A binder for this site on a coil-containing protein from Ferroplasma sp. Type II has to satisfy mixed chemistry. The target's helices present leucine, isoleucine and methionine beside charged glutamates, while nearby strands and loops add lysines, a histidine and exposed backbone. Covering the greasy parts risks stranding polar groups away from water.

Target sequence: MSVDKLEDLRKQVKEQSHELKNIDFALHGTVWKHYMKCGNVKCKCHASPPKLHGPYYDWSRKVKGKTVNIRLCEEQAKIVEEWIQNMKRLENVLSEIESISIRAAELIRK

The starting design, an 80-residue minibinder that presents two helices to the site: YDELVDKLVAVARSYEEQAPDGDDDNPPPPPPPGDDDDDDDDDSPAALARKTRRMLRLMYNLLRVLGGDDAAEEFLRRIA

Predicted complex (target, then binder):
């Protein structure tokens, strides 16, 4: 067993953990961008060709097993999308640390 | 370690918040499968629970590697 190889893997775990410290707010869910017609049948959004209202942004996530949807403005949607990506970055870091740990376990078996 | 433990506790709680009410060890039978499959909601209670357990396990193990049993036990205590 090479002590240098095991220590290198330990260093990689520490490098991944530094990425966690750089992650700011993190949210679950998805932001959806869409356009829609309003309920006023005389509005231009029902014309041919239609002039839809929008863009609209909705953030949906699970809370207590139920889907919660929140309407956002464009500026809020950009922020929430960034924070959703932060959660994905966190998940990727944790999965990478597990992968590194598996390699370390293989080294100590030798 | 205190700052990382604080962050991971918050993330762990966010995963637990997604799951159905935690007091019911015997959840009601699942709804009929046909209607729920059509809304692209693949976040079934079972799938959410498996991901939550996996993420919590990964966070615990990371804290044990970085701060030893003390950090990992503090994490468990705070999310209990």
């Amino acid at each position: 067993m090479s002590v240098d190889k095991l220590e290198d893997l330990r260093k990689q775990v520490k490098e991944q953990s530094h990425e966690l410290k750089n992650i700011d707010f993190a949210l679950h869910g998805t932001v959806w961008k869409h356009y829609m017609k309003c309920g006023n049948v005389k509005c231009k959004c029902h014309a041919s060709p239609p002039k839809l209202h929008g863009p609209y942004y909705d953030w949906s996530r699970k809370v207590k097993g139920k889907t919660v949807n929140i309407r956002l403005c464009e500026e809020q949607a950009k922020i929430v999308e960034e924070w959703i990506q932060n959660m994905k970055r966190l998940e990727n870091v944790l999965s990478e640390i597990e992968s590194i740990s598996i390699r370390a376990a293989e080294l100590i078996r030798k | 370690y205190d700052e990382l433990v604080d962050k991971l506790v918050a993330v762990a709680r966010s995963y637990e918040e997604q799951a159905p009410d935690g007091d019911d060890d015997n959840p009601p039978p699942p709804p009929p499968p046909g209607d729920d499959d059509d809304d692209d909601d693949d976040d079934s209670p079972a799938a959410l629970a498996r991901k939550t357990r996996r993420m919590l396990r990964l966070m615990y193990n990371l804290l044990r590697v970085l701060g030893g049993d003390d950090a990992a036990e503090e994490f468990l205590r705070r999310i209990a």

All structures and binding effects here are computed, not observed.

## Candidate 1: D43S

The binder's loop residue Asp43 rests against target Lys62. In the D43S variant, predicted recognition of the target is intact. Serine only grazes Lys62, and binder Met55 loses contact with target Glu91. The acid appears dispensable, and the baseline stays.

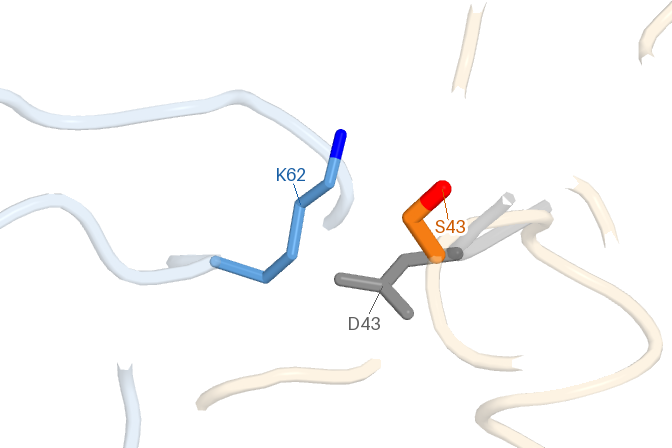
D43S beside target Lys62, with the old side chain gray, the new one orange and target residues blue. These views use one predicted model apiece and draw its polar contacts as dashes; the text follows the consensus of the predictions, so the two can differ.

## Candidate 2: D41E

Asp41, in the same binder loop, has no stable target contact. The D41E variant is expected to engage the target about as strongly as the baseline does. The longer acid finds no partner either, and is not kept.

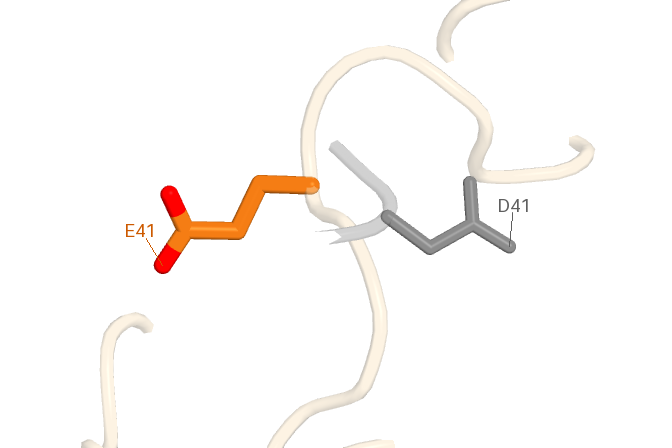
D41E, with the old binder overlaid on the new pose and no target residue close enough to draw.

## Candidate 3: L48I

Leu48, on the binder's second helix, leans on target Lys62. Swapping in L48I is predicted to leave an equally good binder. Isoleucine makes the same contact, presumably because either shape suits lysine's hydrocarbon stem. Leucine stays.

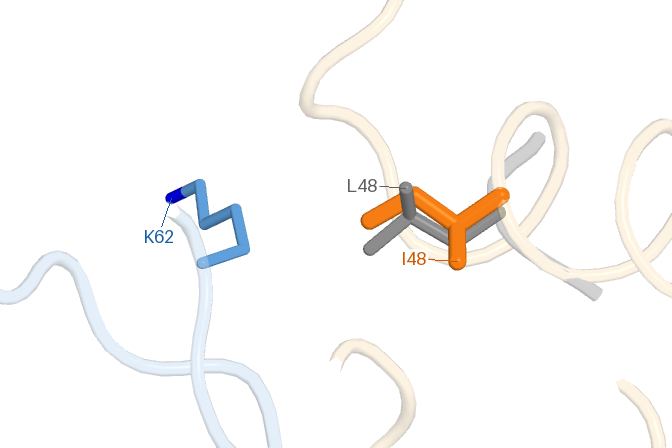
L48I beside target Lys62.

## Candidate 4: Q18N and L48G

Both edited residues touch target Lys62. Gln18, on the binder's first helix, also hydrogen-bonds to target His28 and pairs its backbone with Lys64 and Gly65. Per the model, binding after Q18N and L48G moves sharply downward, and the pair is dropped.

No reliable bound arrangement emerges. Asparagine may be too short to reach His28, while glycine removes packing and can loosen a helix. Their effects cannot be separated.

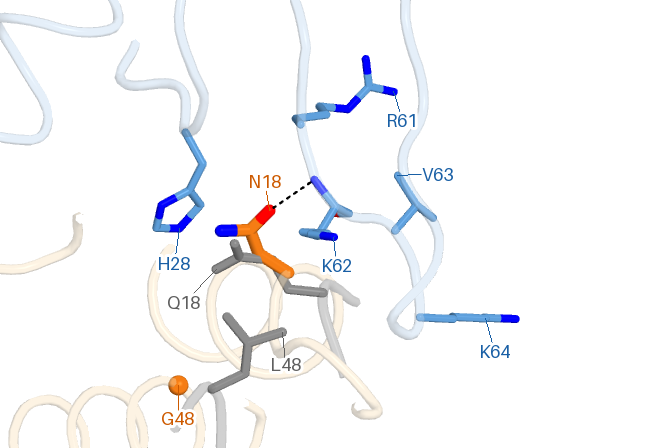
Q18N and L48G with target His28 and Arg61 through Lys64.

## Candidate 5: A19L

The binder's loop residue Ala19 brushes target Lys64 and Gly65. The A19L variant looks like a better binder in the prediction, and becomes the baseline. Leucine touches those residues just as lightly, and binder Val11 loses contact with target Met87, so the contacts do not explain the gain.

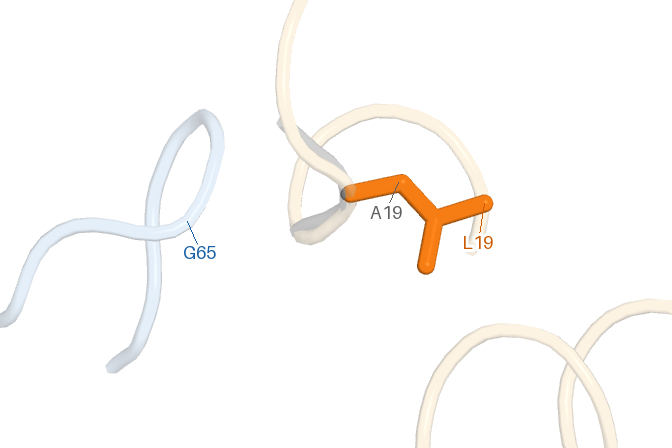
A19L near target Gly65.

## Candidate 6: K7V and M59F

Lys7, on the binder's first helix, lies against target Leu20 and hydrogen-bonds to the backbone of Ile23. Met59, on the second, touches target Leu94. With K7V and M59F, computed binding is far weaker than the baseline's, and neither edit is kept.

Phe59 reaches both Leu90 and Leu94, but Val7 makes no lasting contact. Losing lysine's reach and hydrogen bond may be costly, or the ring may fit poorly.

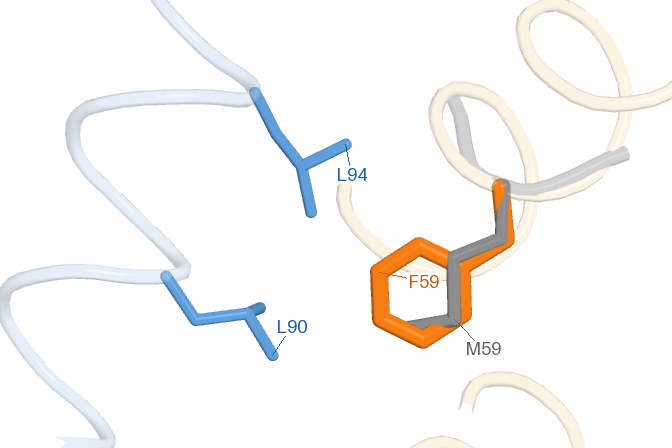
M59F beside target Leu90 and Leu94.

## Candidate 7: K7L and L58F

These edits replace Lys7 again, along with Leu58, which sits against target Leu94 and Glu98 from the binder's second helix. In this variant, predicted recognition is much poorer, so the baseline holds.

Leu7 only skims target Leu20. Phe58 adds contact with Ser95 and binder Met55 gains Leu94, but binder Arg54 loses its salt bridge to Glu98. Both variants lacking Lys7 lose its backbone hydrogen bond, a plausible shared cause, though both also introduce a bulky ring.

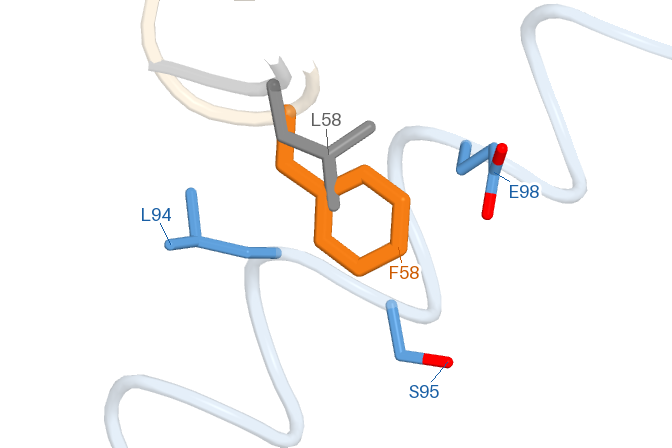
L58F with target Leu94, Ser95 and Glu98.

## Candidate 8: S14G and E17F

On the binder's first helix, Ser14 hydrogen-bonds to target His28, and Glu17 pairs backbones with target Lys64. The S14G and E17F variant is modelled as engaging the target less strongly than the baseline, and is set aside.

Phe17 keeps the backbone bond and adds packing on Val63 and Lys64, while binder Lys7 gains a bond to target Leu20's backbone. Glycine, however, has no hydroxyl for His28, a loss that may outweigh these additions.

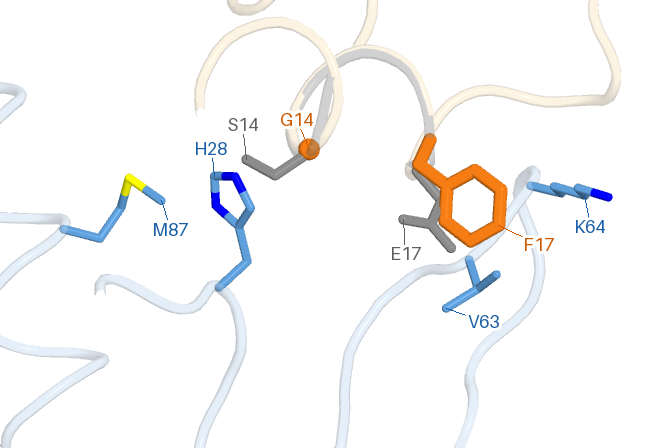
E17F and S14G with target His28, Val63, Lys64 and Met87.

## Candidate 9: P20A and L62A

The binder's loop residue Pro20 touches target Gly65, and its second-helix Leu62 touches target Ile97. Swapping in P20A and L62A is predicted to give a far stronger binder, which becomes the baseline.

Ala20 only brushes Lys64 and Gly65. Ala62 still meets Ile97, now joined by binder Val65, and binder Leu66 settles against target Ser17. Binder Arg54 moves its salt bridge from Glu98 to Glu91, which binder Tyr15 releases. A smaller residue at 62 may let the helix seat better, although neither edit is tested alone.

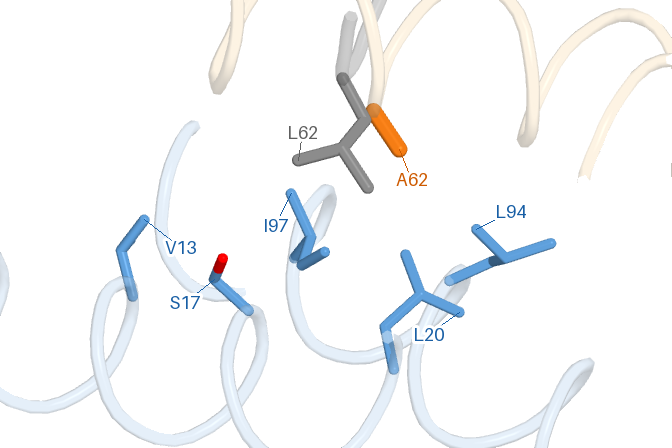
L62A among target Val13, Ser17, Leu20, Leu94 and Ile97.

## Candidate 10: L66F

Leu66, on the binder's second helix, contacts target Ser17. Per the model, L66F moves binding neither up nor down. The ring also reaches Val13 and Ile97, while target Glu91 trades binder Arg54 for Tyr15. There seems to be room here but little reward for filling it, so leucine stays.

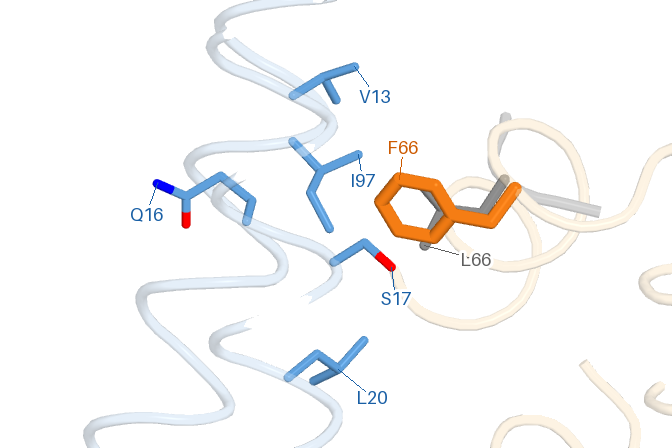
L66F with target Val13, Gln16, Ser17, Leu20 and Ile97.

## Candidate 11: E17M and A20E

Binder Glu17 holds target Lys64 through the backbone, and Ala20 grazes Lys64 and Gly65. With E17M and A20E, the prediction looks neither better nor worse than the baseline, which stands.

Met17 keeps the backbone bond and packs on Val63 and Lys64, while Glu20 stays peripheral. Position 17's main-chain bond survives each substitution, which may explain its tolerance here.

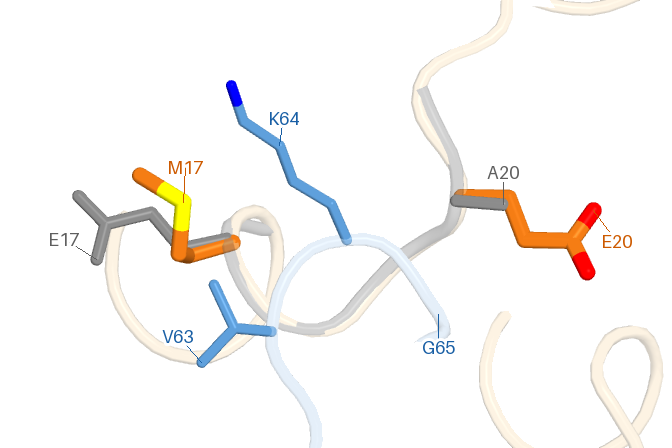
E17M and A20E near target Val63, Lys64 and Gly65.

## Candidate 12: M55R

Met55, on the binder's second helix, lies against target Glu91. Computed binding of the M55R variant is far weaker than the baseline's, and the edit is dropped.

Arg55 forms a salt bridge with Glu91, but binder Lys51 and Arg54 lose theirs, and Leu48 leaves target Lys62. Another positive charge probably crowds a glutamate that already has partners.

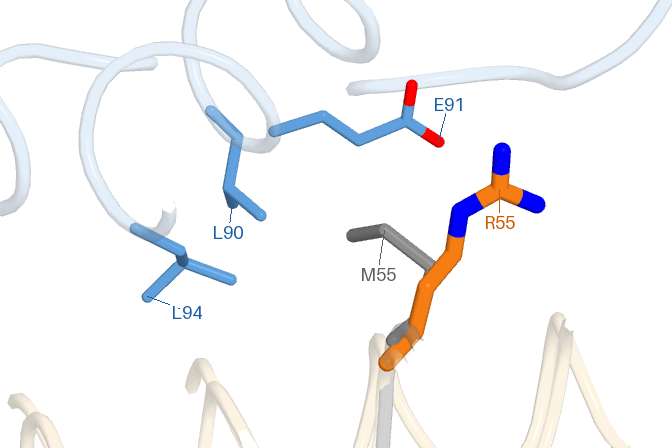
M55R with target Leu90, Glu91 and Leu94.

## Candidate 13: A20P and K51R

Binder Ala20 lightly touches target Lys64 and Gly65, while second-helix Lys51 forms a salt bridge with target Glu91. With A20P and K51R, predicted recognition is intact, and the baseline is unchanged.

Proline regains its contact with Gly65, and arginine preserves the bridge. This hints that L62A drove the gain in candidate 9, though K51R could mask a cost of restoring proline.

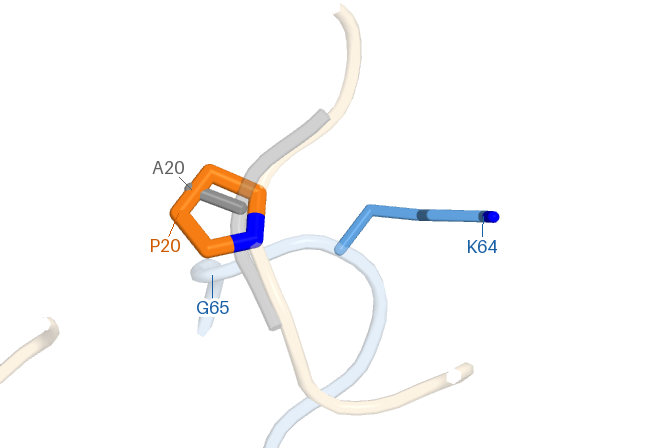
A20P near target Lys64 and Gly65.

## Candidate 14: L48M

Binder Leu48 still rests on target Lys62. The L48M variant is expected to engage the target about as strongly as the baseline. Methionine keeps the contact, and target Glu91 again trades Arg54 for Tyr15. Several nonpolar shapes seem to serve at 48, and leucine remains.

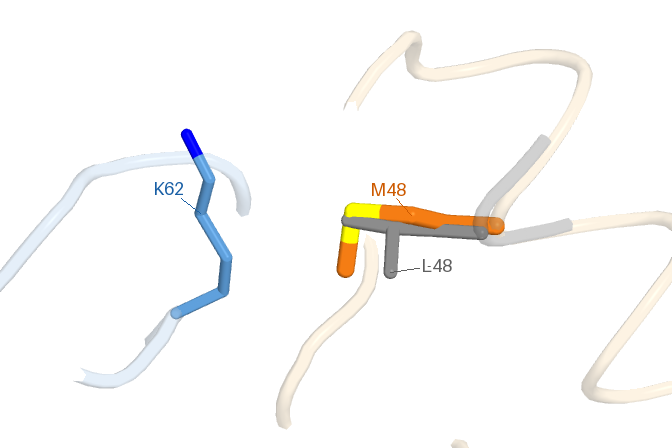
L48M beside target Lys62.

## Candidate 15: M59R

Binder Met59 now only just reaches target Leu94. Swapping in M59R is predicted to leave a far weaker binder, so methionine stays. The model finds no convincing placement for the variant. Arginine would likely bury a charge near target Leu90 and Leu94, so even a light contact can restrict the chemistry allowed.

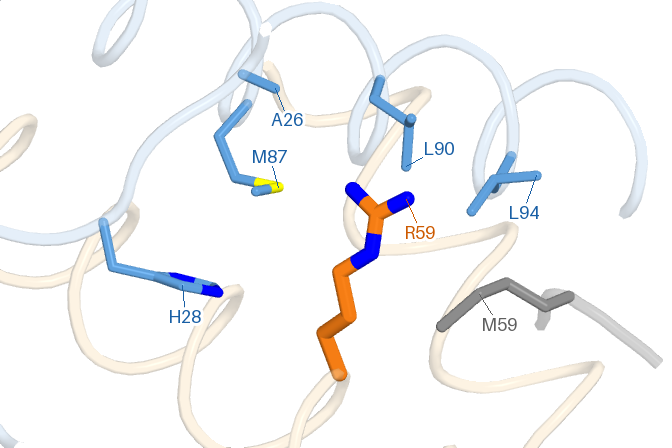
M59R overlaid on the earlier design's pose, with target Ala26, His28, Met87, Leu90 and Leu94.

## Candidate 16: D43S

In the current baseline, binder Asp43 only grazes target Lys62. Per the model, D43S leaves binding about level. Serine's contact is equally faint, again suggesting that this charge matters little. The edit is not kept.

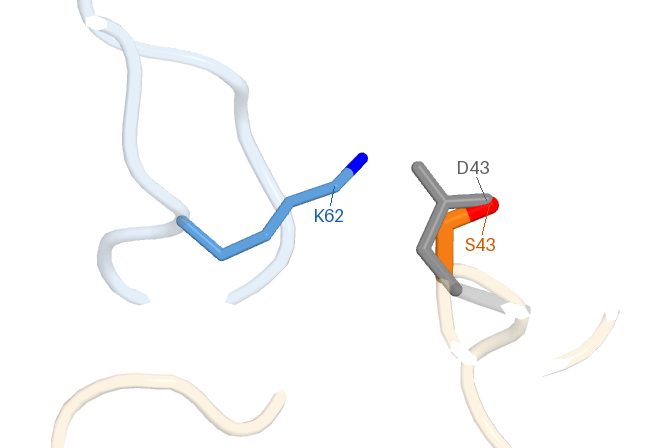
D43S near target Lys62.

## What the predictions favor

The best design is candidate 9, carrying A19L, P20A and L62A. It has a confidently modelled interface and is predicted to bind far better than the start.

Final sequence: YDELVDKLVAVARSYEEQLADGDDDNPPPPPPPGDDDDDDDDDSPAALARKTRRMLRLMYNALRVLGGDDAAEEFLRRIA

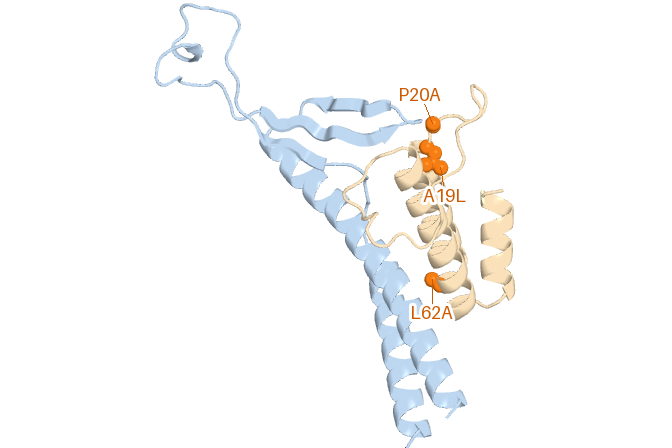
The final complex, with the target pale blue, the binder pale orange and side chains that differ from the start as orange spheres.

Along the binder's first helix, the predictions favor nonpolar Leu4 and Val11 against target Leu20 and Leu90, and Tyr15 against His28 and Met87. They also favor keeping polar anchors: Lys7 for the target's backbone, and Ser14 and Gln18 for His28. Evidence for those anchors comes only from paired edits.

Along the second helix, they favor a nonpolar residue at 48 for target Lys62, and positive side chains at 51, 54 and 57 for Glu91 and Glu98. Between and beyond these, uncharged Met55, Leu58 and Met59 face the patch around Glu91 and Leu94, while small Ala62 and Val65 meet Ile97.

The predictions disfavor arginine at 55 or 59, and variants that give up polar anchors while adding aromatic bulk. Binder loop positions 41 and 43 look tolerant, and extra contact alone is a poor guide to predicted gains.